Minibinder substitutions against a DRBM domain-containing protein

The site on this DRBM domain-containing protein from Agaricus bisporus poses a problem of mixed chemistry. A helix bearing alanine, methionine and tyrosine lies beside glycine-rich strands, where there is much backbone and little side chain to grip. A binder has to cover the nonpolar surface while accommodating backbone polar groups and scattered charges.

Target sequence: MSAHESGYMNKLNTVCNRQGWKLTKDEGVQSGPKHQPIWTGHVYVNGKPFGGQGRSIAAAREAAAMAALDYYRAYNPGVVPSDF

Starting binder, with 67 residues and two helices at the interface: MSERERERRRLLARARRRYRESQRRLEELLRQRVAGEISDAAYRRTHRSLAFQQVAQWEIITYLESQ

Co-folded model of the target and the binder:
Amino acid sequence: MSAHESGYMNKLNTVCNRQGWKLTKDEGVQSGPKHQPIWTGHVYVNGKPFGGQGRSIAAAREAAAMAALDYYRAYNPGVVPSDF
Amino acid sequence: MSERERERRRLLARARRRYRESQRRLEELLRQRVAGEISDAAYRRTHRSLAFQQVAQWEIITYLESQ
């Protein structure tokens, strides 16, 4: 992930707060060799799962949040601010 | 068990398999990106596609479990 792709969890939280949607997350699962771990995590928007992977649980959650924002841009016009 | 219930169980098993398959693909996709085998743009496009597929399977699973 490049540096300009951070902050997706904050943006998703903002969207969820404005819409009154429940945002939760799991604790994640670590796999792969311990010196090159892969974390898999999910964020849940009203129970709808969005998955992500990364080198830490935080990075996995950022990837998951990015997918959630992409989803709501595609399927719920106007709920994700255009500058997100 | 009824024919309707047998069909429901088949559909549910298929959706659960597809969900697990997308999870494995997402794990492999990250490995490819960390290894430098795909670009950031290719990773992002494929990740989005797989994540959308997961949501679709979750919706099928949720519907079938509610029956």
């Amino acid at each position: 992930m490049s540096a300009h792709e951070s902050g997706y969890m904050n943006k998703l939280n903002t969207v969820c707060n404005r819409q009154g949607w429940k945002l939760t997350k799991d604790e994640g699962v670590q796999s792969g060799p311990k010196h090159q771990p892969i974390w898999t995590g999910h964020v849940y928007v009203n129970g709808k799962p969005f998955g992500g992977q990364g080198r830490s649980i935080a990075a996995a959650r950022e990837a998951a949040a990015m997918a959630a924002l992409d989803y709501y841009r595609a399927y719920n016009p106007g709920v994700v601010p255009s500058d997100f | 068990m009824s024919e309707r219930e047998r069909e429901r169980r088949r559909l549910l098993a298929r959706a659960r398999r597809r969900y697990r398959e997308s999870q494995r693909r997402l794990e492999e996709l990250l490995r490819q990106r960390v290894a430098g085998e795909i670009s950031d743009a290719a990773y992002r496009r494929t990740h989005r596609s797989l994540a959308f597929q997961q949501v679709a399977q979750w919706e099928i699973i949720t519907y079938l479990e509610s029956q």

Every gain, loss or lack of change described here, like every structure, is computed rather than measured. Each mutant is made from the incumbent, the best design so far, and compared with it.

1. L26K, R33M and R44Q come together. On binder helix 1, Leu26 grazes target Gln53 and Arg33 grazes target Met1 and Ser2; on helix 2, Arg44 rests against target Met66. The substitutions make predicted binding much weaker, and the starting design stays. The mutant cannot be placed reliably on the target, so no contacts are available to explain the loss.

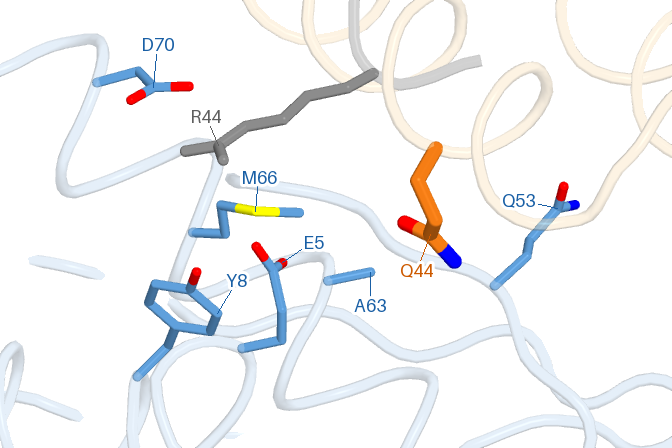
R44Q near target Ala63, Met66 and Asp70, with the old side chain in gray, the new one in orange and target residues in blue. Each close-up shows one of several predicted models, with close polar atoms joined by dashes; the text follows the consensus of the predictions, so the two can differ.

2. L26K is paired with H47F. Binder Leu26 only brushes target Gln53, while His47, on helix 2, hydrogen-bonds to the backbone of target Gly51 and lies against Ala63. This mutant's affinity is estimated to be far higher than the incumbent's, and both substitutions are carried forward. Lys26 makes a backbone hydrogen bond to target Gln53, and Phe47 covers target Gly52, Ala63 and Met66. Nearby, binder Phe52 gains target Ala74, and binder Arg48 replaces Arg44 against target Met66. A nonpolar ring plausibly suits the glycine, alanine and methionine patch better than histidine does, though the two substitutions' contributions cannot be separated.

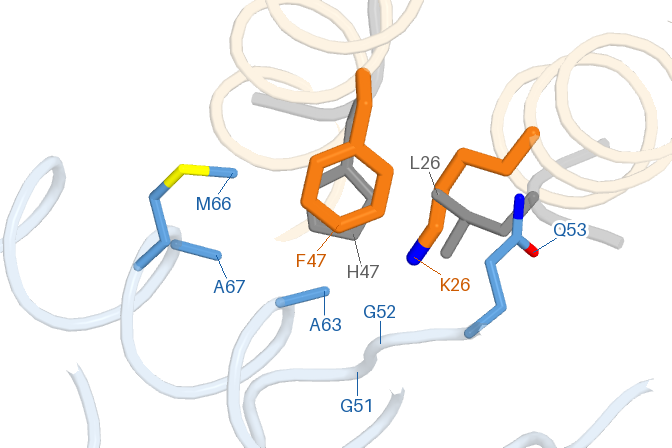
H47F and L26K with target Gly51, Gly52, Gln53, Ala63, Met66 and Ala67.

3. V34H alters a helix 1 valine in glancing contact with target Gln36 and Arg55. In modelled binding, it leaves the binder far inferior to the incumbent, and it is dropped. No dependable arrangement of the complex emerges, and the valine's sparse contacts do not explain so large an effect.

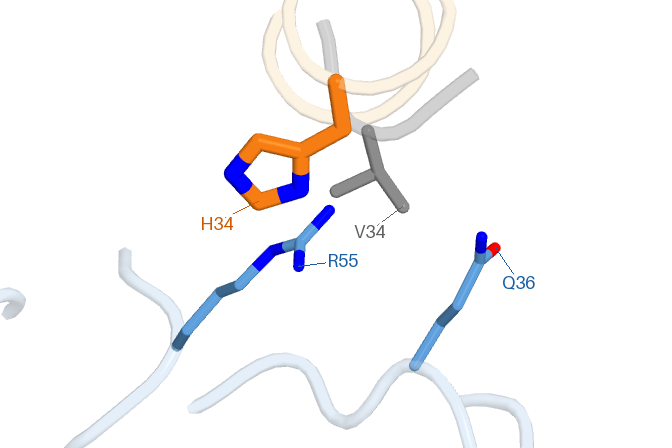
V34H beside target Gln36 and Arg55.

4. K26V and E59I replace two charged residues with branched hydrocarbons. Binder Lys26 has its backbone hydrogen bond to target Gln53; Glu59, on helix 2, forms a salt bridge with target Lys48 and a hydrogen bond to Tyr71. The computed effect on binding is a large reduction, and the incumbent stands. The mutant's placement is uncertain. Isoleucine can make neither of the glutamate's polar interactions, which may contribute, as may the loss of the lysine.

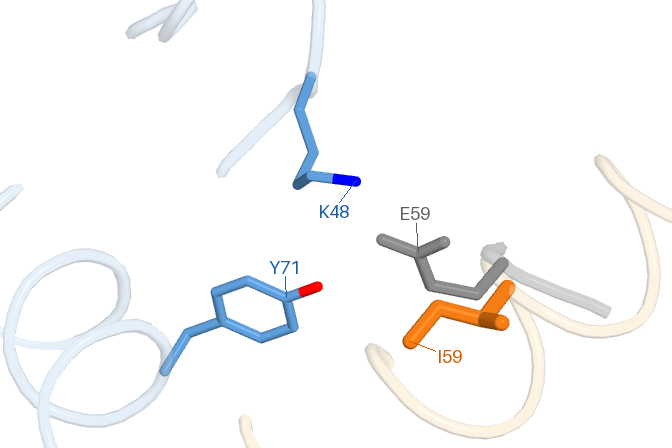
E59I with target Lys48 and Tyr71, the mutant laid onto the earlier design's pose.

5. E27K and E59R reverse two charges. Binder Glu27, on helix 1, skims target Gln53, and Glu59 pairs with target Lys48 and Tyr71. Following these substitutions, the complex is predicted to be much less stable, so neither is kept. No trustworthy binding mode is found. Repulsion between Arg59 and target Lys48 is a reasonable suspicion, although E27K could also matter.

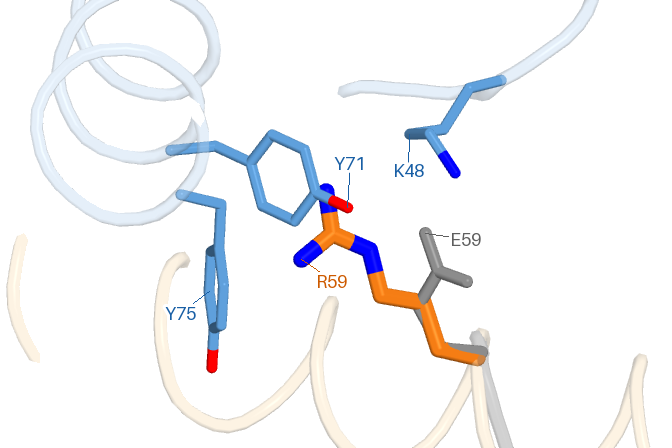
E59R with target Lys48, Tyr71 and Tyr75, the mutant superimposed on the earlier design's pose.

6. A51S adds a hydroxyl to a helix 2 alanine that just reaches target Ala67. It makes predicted binding stronger, and the mutant becomes the incumbent. Ser51 touches Ala67 just as lightly, but other contacts shift: binder Phe47 gains target Ala67, binder Arg48 moves from target Met66 to Asp70, and binder Lys26 now lies against target Gln53. The hydrogen bonds from binder Lys26 and Tyr43 to Gln53 are lost. The benefit may come from a small resettling of the helices, since the serine's own contact does not explain it.

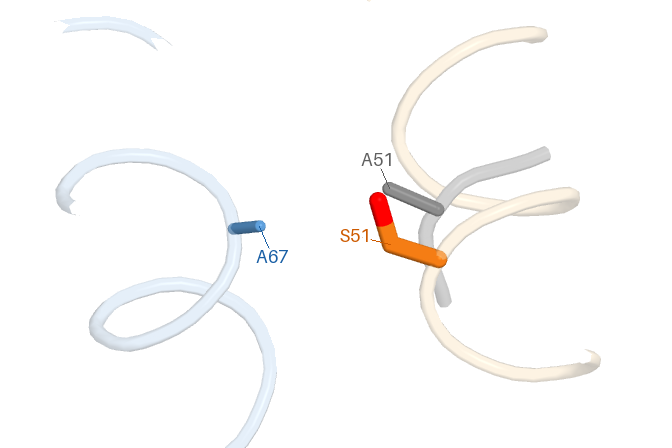
A51S opposite target Ala67.

7. L30F changes a helix 1 leucine that sits against target Ile38, Gln53 and Gly54. The mutant's affinity is estimated to be higher than the incumbent's, and Phe30 is retained. The ring meets the same residues, while binder Lys26 stops leaning on target Gln53. Phenylalanine may fit this strand surface better than leucine, but the unchanged partners leave the reason open.

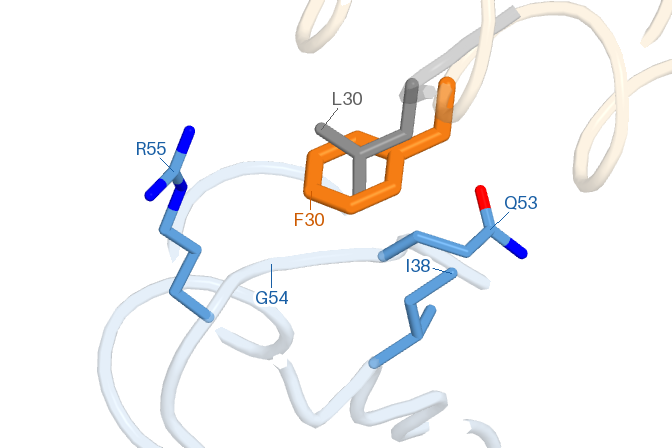
L30F with target Ile38, Gln53, Gly54 and Arg55.

8. K26Y and V55W introduce two aromatic rings. Binder Lys26 at this stage hydrogen-bonds to the backbone of target Gly51, and Val55, on helix 2, nestles among target Lys48, Phe50 and Tyr71. As a binder, the mutant is expected to be far inferior to the incumbent and is set aside. Its position on the target is unresolved. Crowding by tryptophan and loss of the lysine's hydrogen bond are both possible causes.

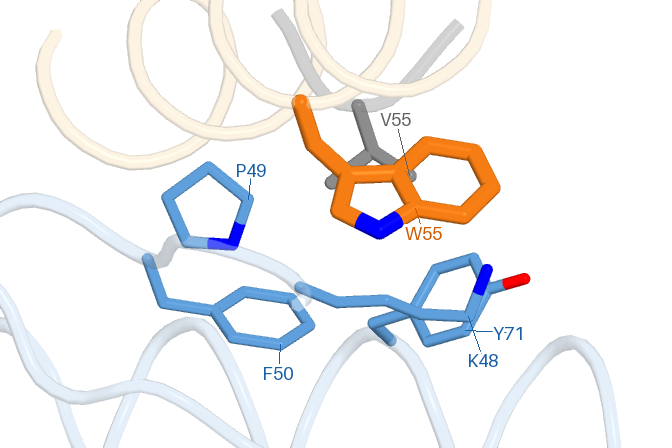
V55W with target Lys48, Pro49, Phe50 and Tyr71.

9. F30Y comes with V34R. Binder Phe30 covers target Ile38, Gln53 and Gly54, and Val34 grazes target Arg55. The predicted effect on binding is neutral, so the incumbent remains. Tyr30 keeps the ring's contacts and adds a hydrogen bond to the backbone of target Arg55. Arg34 lies along target Gln36 and hydrogen-bonds to the backbone of Gln36 and Pro37, but approaches the like charge of Arg55. That repulsion, or the cost of stripping water from polar groups, may cancel the new bonds.

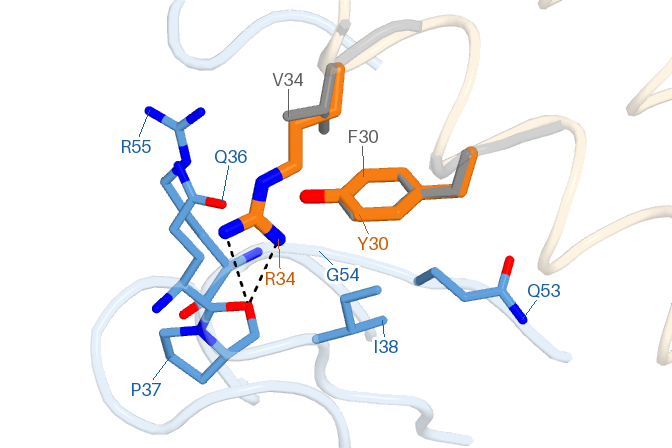
F30Y and V34R with target Gln36, Pro37, Ile38, Gln53, Gly54 and Arg55.

10. V55F replaces the binder valine lodged against target Lys48, Phe50 and Tyr71. After this substitution, the modelled complex is less stable, and valine stays. Phe55 still meets target Phe50 and Tyr71 but loses Lys48. The space beside these target rings probably suits a compact side chain, which also fits the result for the mutant containing V55W.

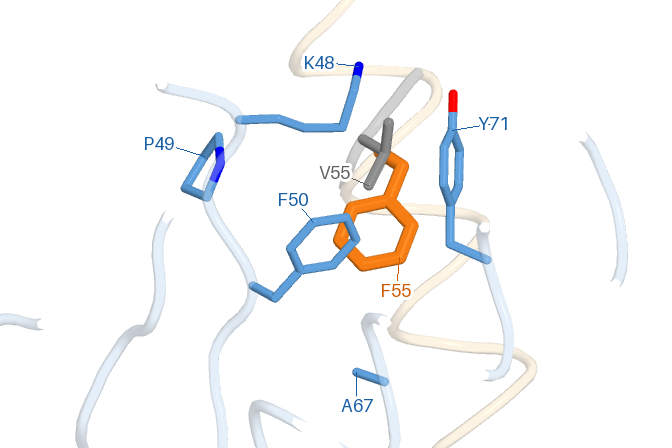
V55F with target Lys48, Phe50, Ala67 and Tyr71.

11. S51K puts lysine in place of the binder serine that brushes target Ala67. It makes computed binding much weaker and is discarded. The binder takes a different pose, in which Lys51 has no lasting target contact. A long, charged side chain probably cannot be housed where the serine faces the target helix.

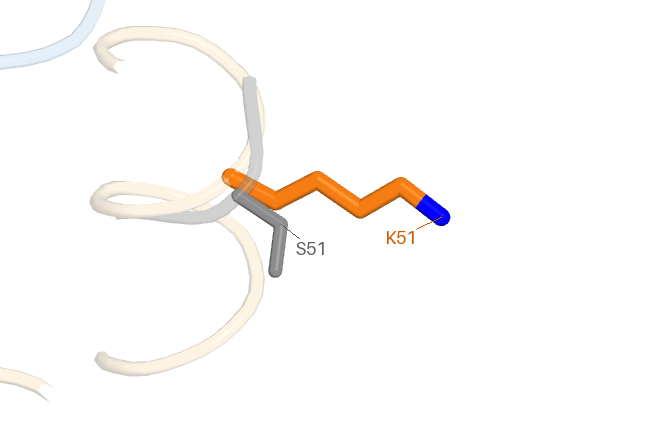
S51K, with the old binder laid onto the new pose and no target residue close enough to draw.

12. F30H and F47W exchange two binder rings. Phe30 lies on target Ile38, Gln53 and Gly54, and Phe47 on target Gly52, Ala63, Met66 and Ala67. Affinity is estimated to be far below the incumbent's, and both phenylalanines stay. No reliable complex is obtained. Tryptophan may be too large for its patch, or histidine poorly matched to the strands; the pair does not distinguish these.

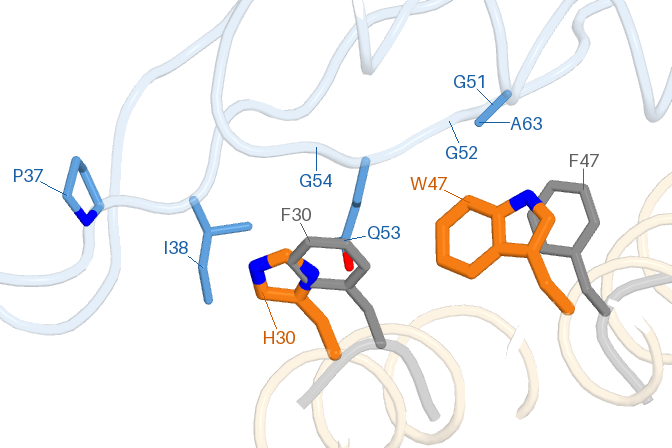
F47W and F30H with target Ile38, Gly51, Gly52, Gln53, Gly54 and Ala63.

13. F30T puts a small, branched residue where the binder's ring covers target Ile38, Gln53 and Gly54. In predicted binding, the mutant is on par with the incumbent, which is kept. Thr30 holds on to Ile38 and Gln53 and gives up Gly54. An aromatic ring thus seems unnecessary here, and size alone cannot explain phenylalanine's advantage over leucine.

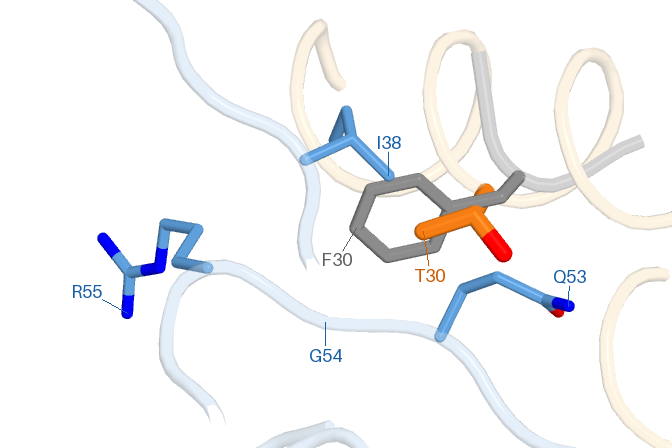
F30T with target Ile38, Gln53, Gly54 and Arg55.

14. V34W enlarges the binder valine that skims target Arg55. Judged against the incumbent, the computed effect on binding is neutral, and the substitution is not adopted. Trp34 spreads over target Gln36, Pro37, Ile38 and Arg55. Extra contact at this edge apparently adds little, and tolerance of tryptophan argues against bulk as the trouble with V34H.

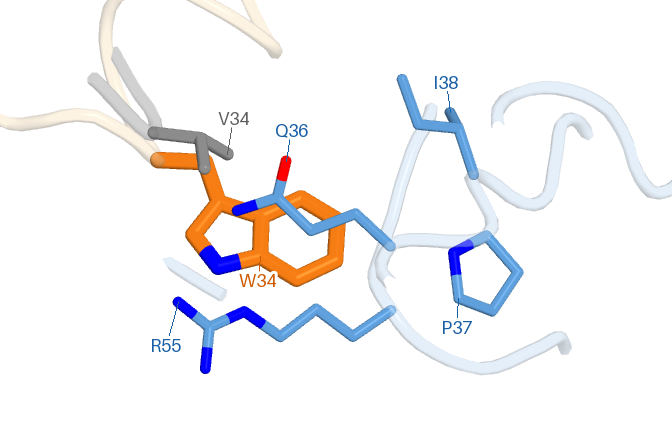
V34W with target Gln36, Pro37, Ile38 and Arg55.

15. Y19I, Q23N and W58L shrink three binder side chains. On helix 1, Tyr19 lightly touches target Pro49, and Gln23 target Thr40 and Gln53; on helix 2, Trp58 lies across target Gly47, Lys48 and Pro49. With these substitutions, the complex is predicted to be far less stable, and the incumbent holds. Ile19 and Asn23 make no persistent contact, and Leu58 keeps only Pro49, although binder Arg44 gains a salt bridge with target Glu5. Losing aromatic cover around the proline is a plausible cause, but no substitution is isolated.

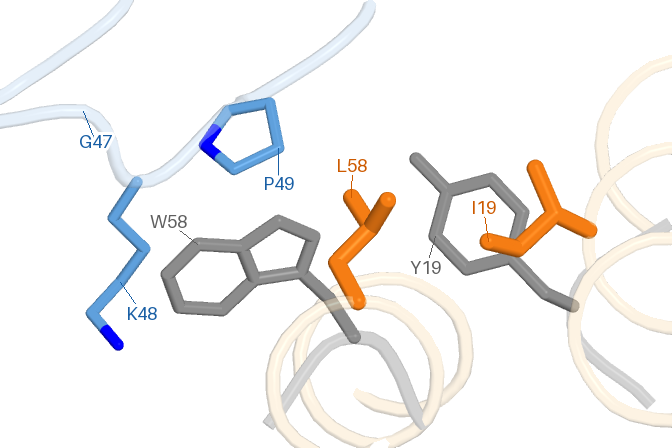
W58L and Y19I with target Gly47, Lys48 and Pro49.

16. Q23T, E27V and R33N all fall on binder helix 1. Gln23 and Glu27 each graze target Thr40 and Gln53, while Arg33 has no settled partner. Together they make predicted binding stronger, and all are carried forward. Thr23 remains marginal, Val27 rests on target Ile38 and Gln53, and Asn33 hydrogen-bonds to target His4. Binder Phe30 and Tyr43 also gain His4, Tyr43 reaches target Ala3, and binder Arg31 leaves Ile38. Nonpolar cover of the strands and engagement of the target's N-terminal loop may both help.

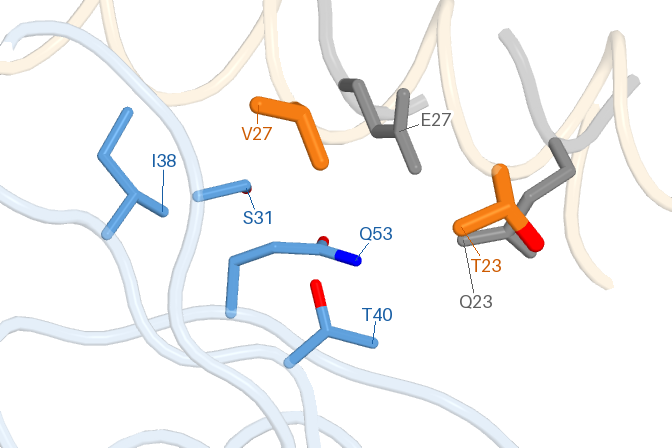
E27V and Q23T with target Ser31, Ile38, Thr40 and Gln53.

17. V34N and V55S make two binder valines polar. Val34 brushes target His4 and Arg55, and Val55 sits against target Phe50 and Tyr71. The estimated affinity is close to the incumbent's, so both valines stay. Asn34 hydrogen-bonds to target Arg55, Ser55 keeps only Tyr71, and binder Asn33 and Tyr43 lose their interactions with target His4. Gains and losses may balance, and a small residue at position 55 appears tolerable in this pairing.

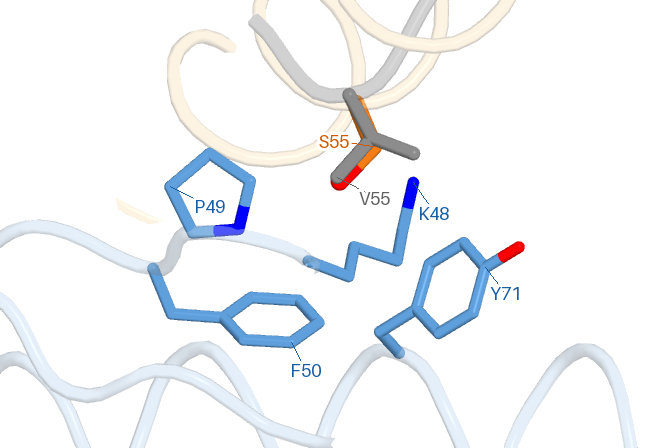
V55S with target Lys48, Pro49, Phe50 and Tyr71.

18. F30S is combined with S51L. Binder Phe30 contacts target His4, Ile38, Gln53 and Gly54, while Ser51 just reaches target Ala67. In modelled binding, the mutant is far inferior to the incumbent and is rejected. Ser30 merely grazes target Gln53, whereas Leu51 presses on target Phe50 and Ala67. Binder Val55 gains target Lys48, but binder Phe47 loses Ala63, and binder Asn33 and Tyr43 lose His4. Serine may leave the strands uncovered while leucine displaces helix 2; either could dominate.

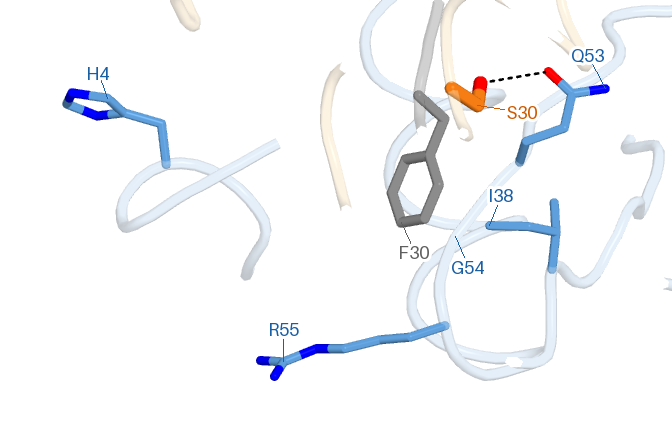
F30S with target His4, Ile38, Gln53, Gly54 and Arg55.

The best design overall is mutant 16, which carries Q23T, L26K, E27V, L30F, R33N, H47F and A51S. It is predicted to bind far better than the starting design, and its interface is modelled with confidence.

Final sequence: MSERERERRRLLARARRRYRESTRRKVELFRQNVAGEISDAAYRRTFRSLSFQQVAQWEIITYLESQ

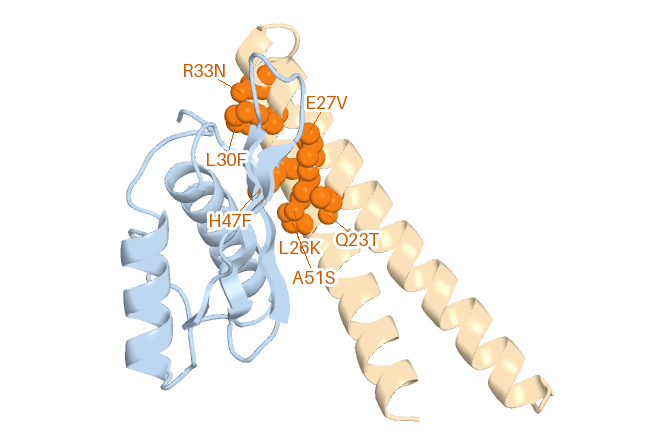
The whole final complex, with the target in pale blue, the binder in pale orange and side chains that differ from the start as orange spheres.

The predictions favor a binder that covers both the target's helix and its strands with largely nonpolar side chains. On binder helix 2, Phe47 lies over target Gly52, Ala63, Met66 and Ala67, and the unvaried Phe52 over target Asp70, Tyr71, Ala74 and Tyr75. Compact residues are favored beside them: serine at 51 and valine at 55. On helix 1, Val27 and Phe30 cover target Ile38 and Gln53, with threonine a comparable option at 30 where tested. Binder Tyr19 and Trp58 supply aromatic contact with target Pro49.

The favored polar partners are binder Glu59 for target Lys48, Lys26 for the target's Gly51 backbone and Asn33 for target His4, though each is varied only alongside other substitutions. The predictions disfavor lysine at binder position 51, phenylalanine at 55 and histidine at 34. They also disfavor the combinations that remove the acid at 59, enlarge 47, 51 or 55, or strip the rings from 19 and 58. Extra contacts from position 34 bring no predicted gain in the mutants that make them.